The target was a DUF2267 domain-containing protein from Mycobacteriales, possibly a single domain of a longer chain. Its site was a mostly helical surface, with nonpolar side chains at the center and charged residues and loops around the rim.

The target sequence: MANEFDTDDREFAYGVLRAWLHTLRDRLPVEAAAHFAAQLPDLIRGVFYAGWDPGGVPVKYNAEAYIARFAREANISHKDVDKAAGAVTAALLHFLPPAQVAKALDQLPNEIRVLLQPQA

We started from this helical minibinder of 93 residues: MSEKEEARERKRLKRRLRLLLRVLKKYMGEDEEEVERKYKRLVKSGDAEELRIRILVIMLIFSELGEEADEEIQRAFREEEEEEEEEEEEEER

Folding the sequences together gives this model.
Amino acid sequence: MANEFDTDDREFAYGVLRAWLHTLRDRLPVEAAAHFAAQLPDLIRGVFYAGWDPGGVPVKYNAEAYIARFAREANISHKDVDKAAGAVTAALLHFLPPAQVAKALDQLPNEIRVLLQPQA
Amino acid sequence: MSEKEEARERKRLKRRLRLLLRVLKKYMGEDEEEVERKYKRLVKSGDAEELRIRILVIMLIFSELGEEADEEIQRAFREEEEEEEEEEEEEER
Repeated sequence: MANEFDTDDREFAYGVLRAWLHTLRDRLPVEAAAHFAAQLPDLIRGVFYAGWDPGGVPVKYNAEAYIARFAREANISHKDVDKAAGAVTAALLHFLPPAQVAKALDQLPNEIRVLLQPQA
Repeated sequence: MSEKEEARERKRLKRRLRLLLRVLKKYMGEDEEEVERKYKRLVKSGDAEELRIRILVIMLIFSELGEEADEEIQRAFREEEEEEEEEEEEEER
């Protein structure tokens, strides 16, 4: 028997959520990032802004670099990034207006946006 | 993971996801139709690993709603786990 939400599960969930928020935040222009952040619950918004350097955004890296940044921040392998990113998007759609999530994702290059879409 | 193990784990995770969404329903002011729609969308695609990640992230975000909600989720999961064990024992008989 395993506790579905033990300490390791919380650390994993936090890692993929934080990676999702930070890699999106840093790929968006300042105005778009702020508009998206306004939709977040208070504590999640705190995570979104932690360590943000608005003077350095958008960080215009390609999809490959996006994957590497996500994997490093989430502490997962590169091959697992698309599955994790899509799953976080699906989870966030329970809490955020779908139109606002779509608006933020539409700011991204197509090759990055498809990584954030929940898998079909 | 074998195909049989994957299917069993996916079935278990679907049950947990439905329970999680029903607990969330009262805190989000949702009705049963909305819960069922969201559930069906979440389980339409993705393997067991994806479902697990979705559940874990939803639980993390939901824990920000308060300790009472978290305790209700944990109790529901314990009860569902006990039901799964009983079903497995019946299948093995």

Every structure and binding outcome here came from a computer prediction, and none was measured.

We began with L42S, S45Q and E49V, which together were expected to leave binding about as it was. In the binder's second helix, Ser42 traded contact with target Ala90 for a hydrogen bond to His94. In the following loop, Gln45 only grazed target Gln119 and Ala120, and in the third helix, Val49 gave up a salt bridge to target Lys83. The starting design remained the running best.

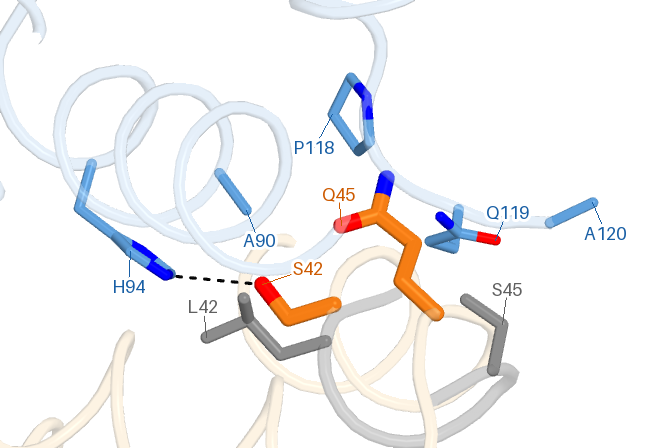
S45Q and L42S near target Ala90, His94, Gln119 and Ala120, with old side chains in gray, new ones in orange and target residues in blue. These views use one predicted model apiece and draw its polar contacts as dashes; the text follows the consensus of the predictions, so the two can differ.

With R16N, L21D and L56Y, the binder's predicted engagement with the target was impaired. In the first helix, neutral Asn16 lost the salt bridge to target Glu4, while Asp21 hydrogen-bonded to target His94 where leucine had rested against it. Tyr56, in the third helix, kept target Phe5 and Asp9 but lost Phe12. The cost could not be assigned to any one mutation.

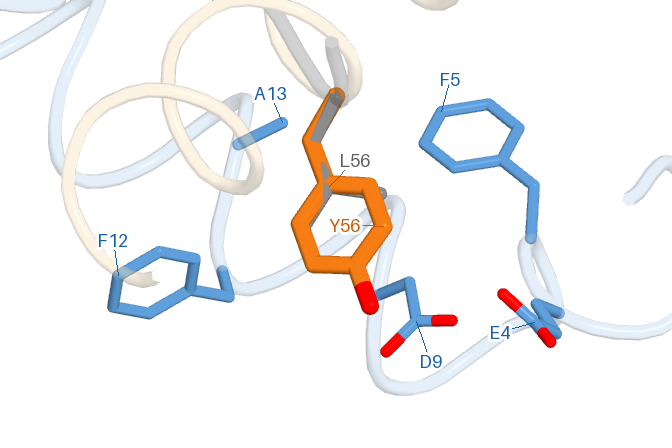
L56Y beside target Phe5, Asp9 and Phe12.

Following E50F, the modelled complex showed greatly impaired binding. Glu50, early in the binder's third helix, had touched target Lys83 and Gln119. Phenylalanine retained only Lys83, and binder Met28 lost target Phe95. A rigid, bulky ring probably fitted poorly on this polar rim.

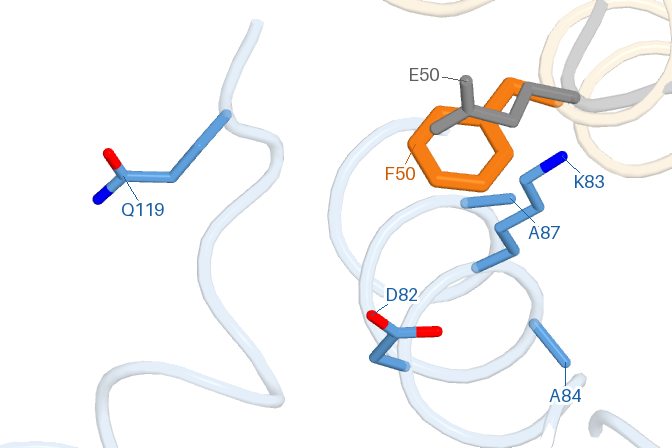
E50F among target Lys83, Ala87 and Gln119.

Carrying K38A, the predicted complex appeared more stable than the running best. Lys38, in the second helix, had lain against target His94 and hydrogen-bonded to its backbone, and alanine hardly reached it. But binder Arg41 now bonded to the backbone of target Ala90 and leaned on Leu93. Removing the lysine may have let that arginine settle in. This design became the running best.

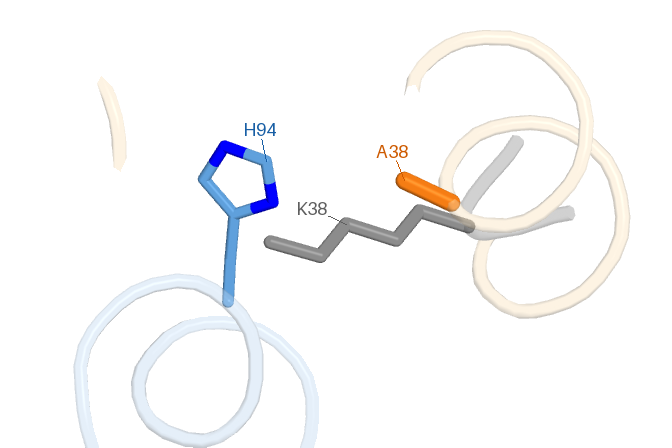
K38A next to target His94.

E64D, placed in that new running best, left computed binding roughly where it was. Late in the third helix, the shorter aspartate kept both the negative charge and the contact with target Leu43. We did not carry it forward.

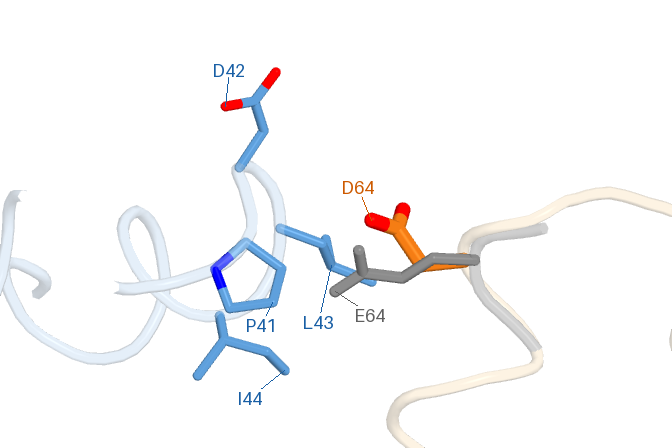
E64D beside target Leu43 and Ile44.

The combination of R12K, R41D and E64D was expected to weaken binding. Lys12, in the first helix, lost arginine's salt bridge to target Glu4, and Asp41 reached neither target Ala90 nor Leu93. Asp64 added a hydrogen bond to the backbone of target Leu43. Since E64D alone had been tolerated in this background, suspicion fell on the arginine replacements.

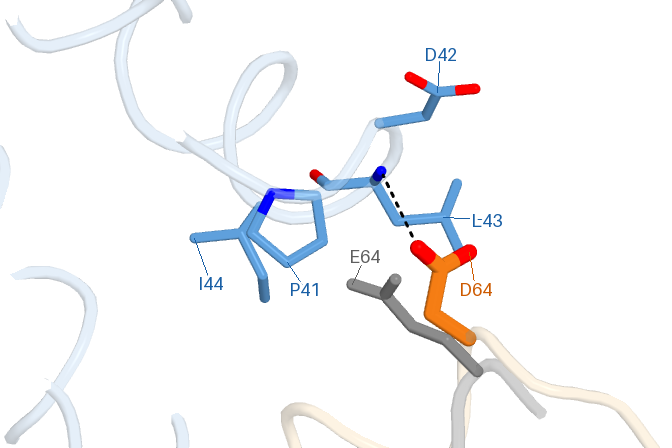
E64D with target Pro41, Asp42 and Leu43.

When the binder took on I58M, its predicted engagement was preserved. Methionine, midway along the third helix, kept target Ala91 and Phe95 and extended to His94. Binder Leu21 lost that histidine, while binder Glu30 gained a hydrogen bond to it. Either sizable hydrophobic side chain seemed to serve, and isoleucine stayed.

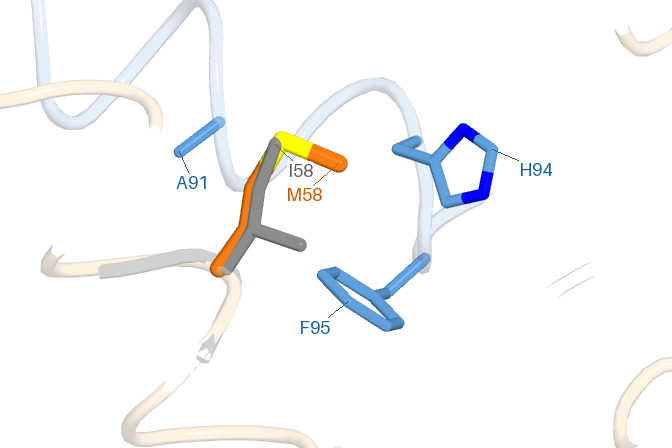
I58M facing target Ala91, His94 and Phe95.

Following L21A, R41Q and I61V, the model showed impaired binding. Ala21 no longer reached target His94, and Gln41 lost Ala90 and Leu93. Val61, in the third helix, still touched target Phe95 and added Ile44. The shortened side chains at 21 and 41 were the likelier cause, though neither was isolated here.

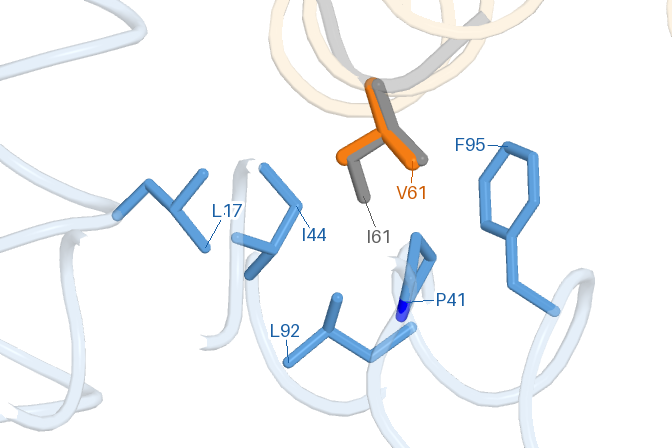
I61V among target Leu17, Ile44, Leu92 and Phe95.

Carrying D47W, the predicted complex appeared far less stable than the running best. Asp47, in the loop before the binder's third helix, had formed a salt bridge with target Lys83. Tryptophan removed the charge and added bulk, either of which might have mattered. The variant could not be placed reliably on the target, so its contacts were unknown.

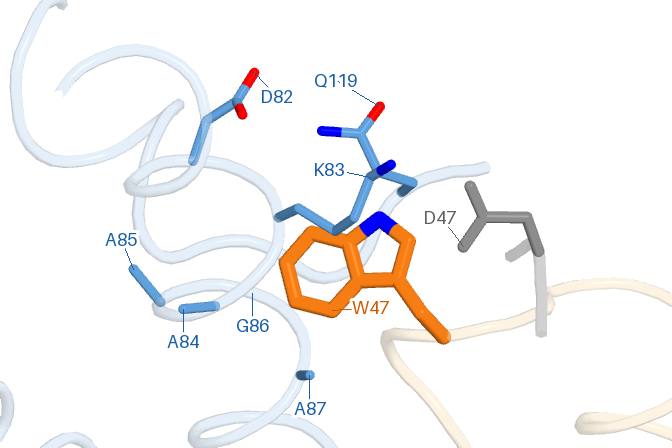
D47W laid onto the earlier design's pose, near target Lys83, Ala87 and Gln119.

S45R, in the same loop, left modelled binding about where it was. Serine had hydrogen-bonded to the backbone of target Gln119 and touched Ala120. Arginine lay against both without that bond, suggesting that the bond was dispensable. We kept the serine.

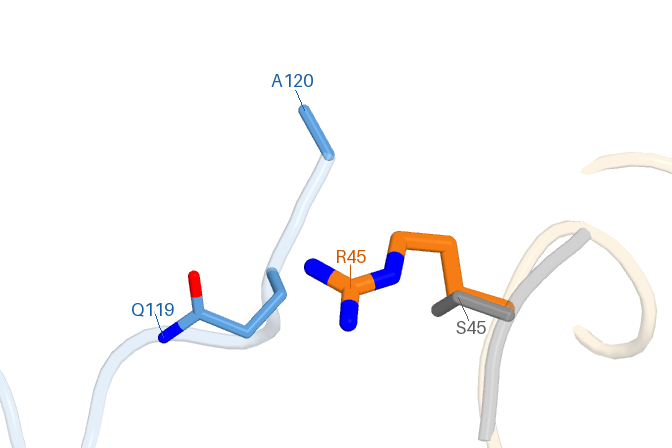
S45R beside target Gln119 and Ala120.

R16K was expected to leave binding essentially unchanged. In the running best, binder Arg16 only brushed target Glu4, whereas lysine formed a salt bridge with it. Such pairs often contribute little when water competes for both charges, which may explain the result. The running best stood.

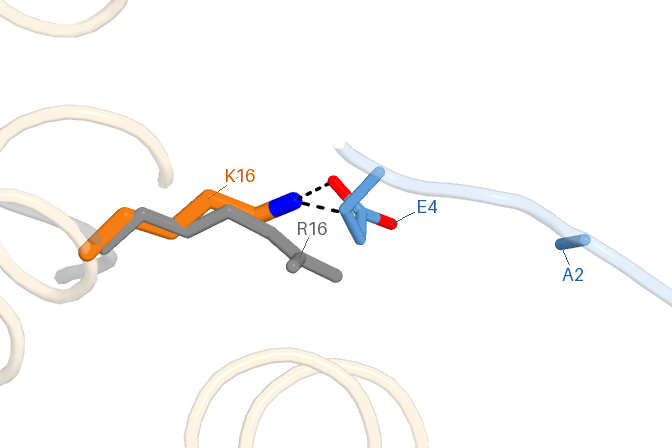
R16K near target Ala2 and Glu4.

With G46P, L56N and M59R, the binder's predicted engagement was enhanced. Pro46 touched target Gln119, where glycine had made no lasting contact, and may have stiffened the binder's loop. Asn56 kept target Phe5 and Asp9 but lost Phe12, while Arg59, a turn further along, stayed against Phe5. Polar side chains plausibly suited this acidic edge of the target.

Elsewhere, binder Arg54 gained a hydrogen bond to the backbone of target Gln119 as Ser45 lost its own, and binder Glu50 and Val57 reached Ala87 and Ala13, respectively. No single mutation could take the credit, and all three entered the running best.

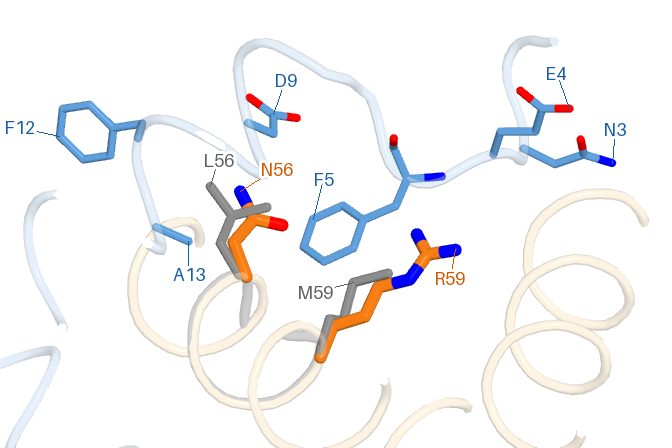
L56N and M59R near target Phe5, Asp9 and Phe12.

Following R41S, the computed complex showed impaired binding. Serine was too short to replace arginine's hydrogen bond to the backbone of target Ala90 or its contact with Leu93. This design isolated position 41, and supported the idea that its long side chain had been missed in the earlier combinations too.

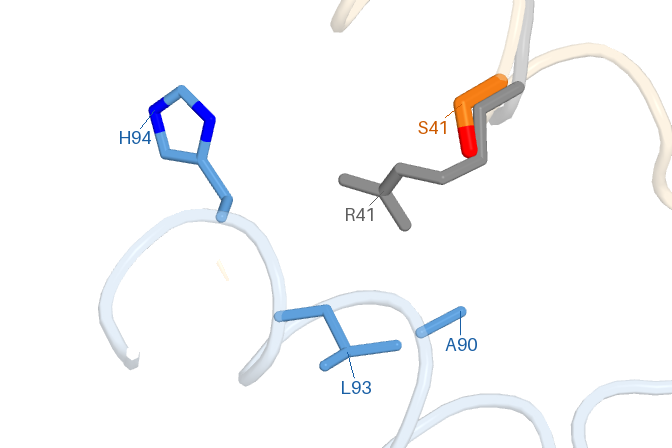
R41S opposite target Ala90, Leu93 and His94.

Carrying L60I, E64D and E85K, the modelled complex appeared less stable than the running best. Binder Leu60 had nestled among target Phe5, Arg10, Ala13 and Tyr14, but isoleucine, which branches nearer the backbone, held only the last two. Asp64 again bonded to the backbone of target Leu43, and position 85, in the fourth helix, stayed clear of the target. The poorer fit at 60 was one possible cause.

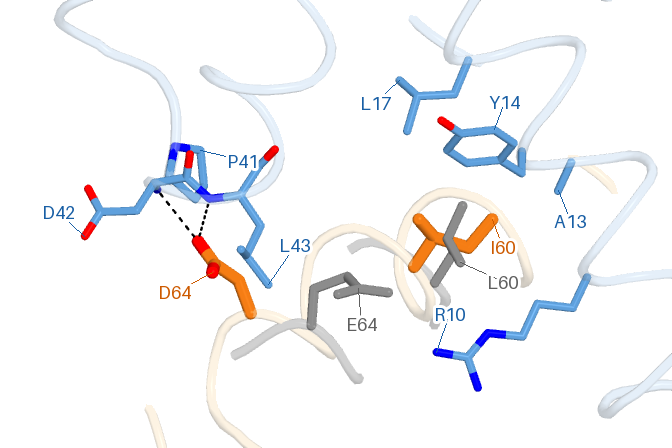
L60I and E64D with target Arg10, Ala13, Tyr14 and Leu43.

E64D alone, placed in this running best, shifted predicted binding unfavorably. Aspartate still touched target Leu43, though binder Ile61 lost Leu17. The same mutation had been neutral earlier, so its effect seemed to depend on the background, and the contacts explained this only in part. It also meant that L60I could not simply be blamed for the preceding design.

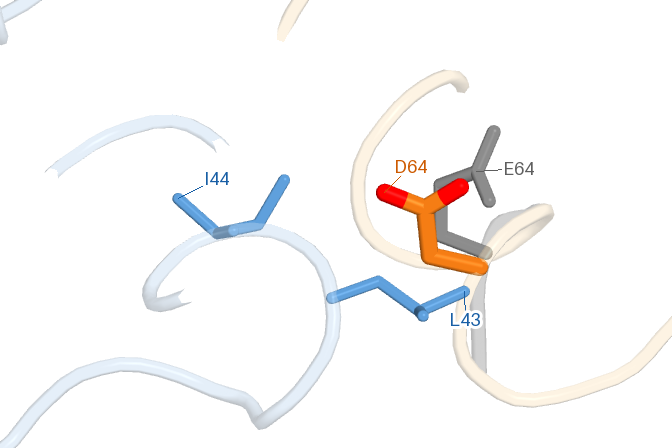
E64D next to target Leu43 and Ile44.

E50A, I61M and D70Y together were expected to leave binding much as it was. Ala50 kept target Lys83 but lost Ala87, including a backbone hydrogen bond. Met61 exchanged target Leu17 for Pro41 while retaining Ile44, Leu92 and Phe95, and Tyr70, in the fourth helix, skimmed target Phe5. A small residue at 50 thus seemed tolerable in this company, unlike the earlier phenylalanine. None of these was carried forward.

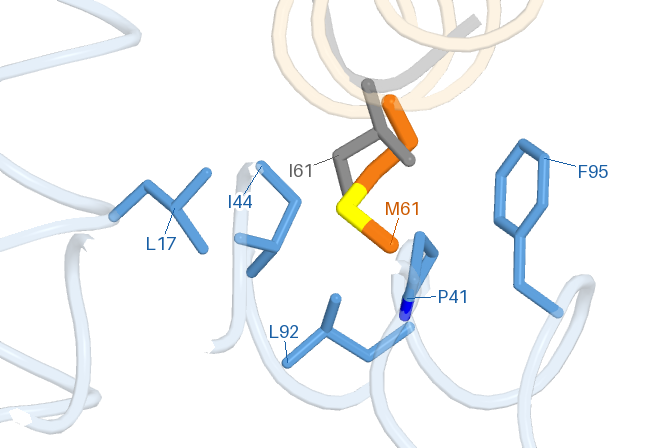
I61M among target Leu17, Pro41, Ile44, Leu92 and Phe95.

When the binder took on R54A, its predicted engagement was impaired. From the third helix, arginine had stretched across target Ala87 and Ala90 to bond with the backbone of Gln119. Alanine kept only Ala87. Binder Glu50 picked up a hydrogen bond to that backbone, but apparently could not make up for the arginine.

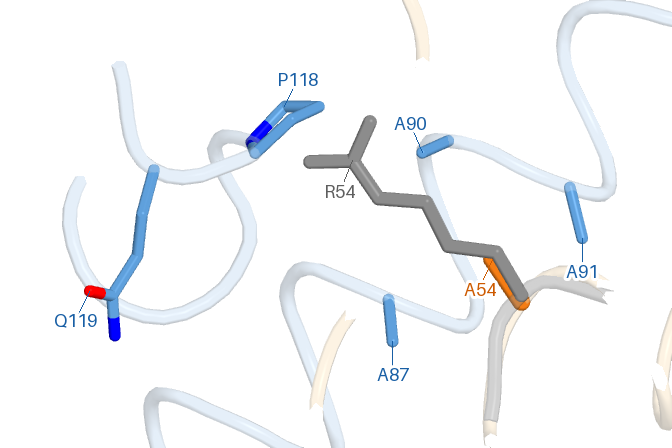
R54A with target Ala87, Ala90 and Gln119.

Following E49M, the model showed impaired binding. Methionine touched target Phe12, Asp80 and Lys83, but gave up the salt bridge to that lysine, and binder Pro46 and Arg54 lost their hold on target Gln119. Valine had shed the same bridge in a combination at no net cost, so the wider rearrangement may have mattered more than the charge.

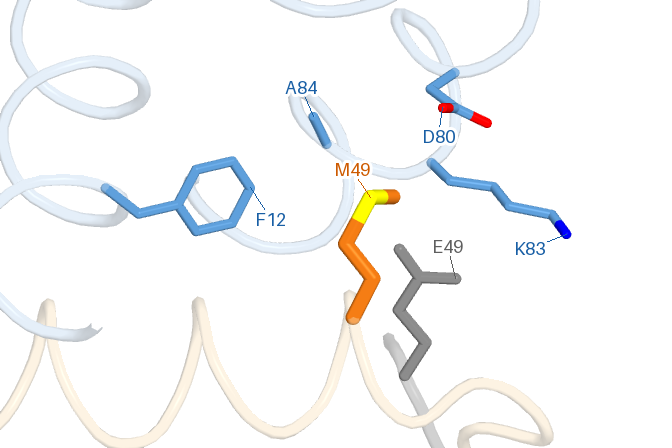
E49M near target Phe12, Asp80 and Lys83.

Carrying I58G, F62Y and R78F, the predicted complex appeared less stable than the running best. Gly58 lost target Ala91 and scarcely met Phe95, although neighboring Tyr62 made fuller contact with that ring. Phe78, in the fourth helix, lost target Asn3, and binder Arg41 lost its bond to Ala90. Glycine leaves a gap and tends to loosen helices, making it a plausible but unproven cause.

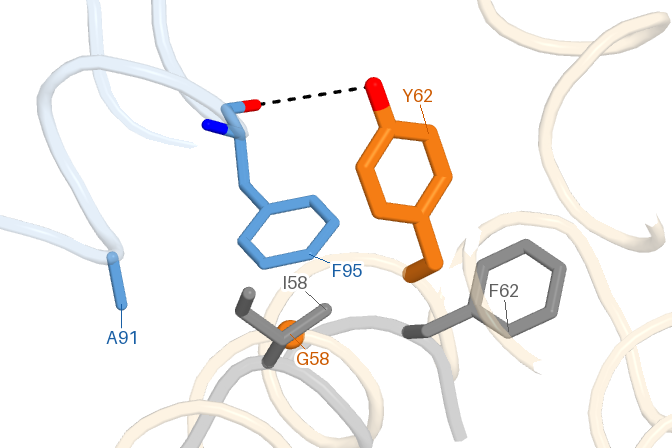
I58G and F62Y facing target Ala91 and Phe95.

The best design overall therefore carried K38A, G46P, L56N and M59R. It was predicted to bind far better than the start, with a confidently modelled interface.

Its sequence: MSEKEEARERKRLKRRLRLLLRVLKKYMGEDEEEVERAYKRLVKSPDAEELRIRINVIRLIFSELGEEADEEIQRAFREEEEEEEEEEEEEER

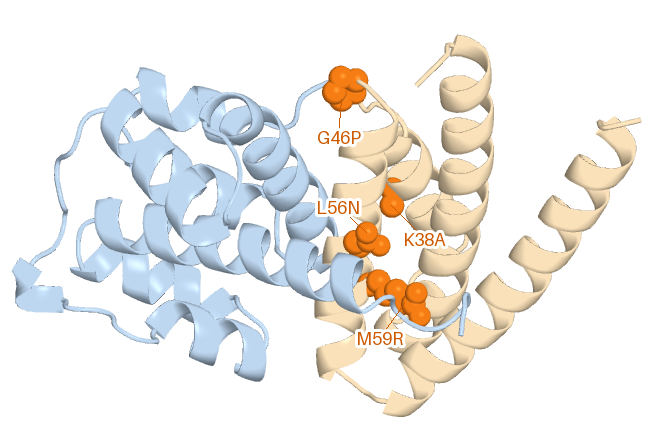
The whole final complex, with the target in pale blue, the binder in pale orange and side chains that differ from the start as orange spheres.

So what did this target want? The predictions favored a hydrophobic face on the binder's third helix, with Ile53, Val57, Ile58, Leu60 and Ile61 covering the target's nonpolar center, from Phe12 and Ala13 to Ala91 and Phe95. Methionine was tolerated at 58 and, in combination, at 61. Around that core, they favored long arginines at 41 and 54 to reach the target backbone at Ala90 and Gln119, acidic residues at 47 and 49 facing target Lys83, and glutamate at 64 beside target Leu43.

They also favored a small side chain at binder position 38 and, as a set, proline at 46, asparagine at 56 and arginine at 59. They argued most strongly against bulky aromatics at 47 and 50, and also against trimming the arginines at 41 and 54 or placing methionine at 49.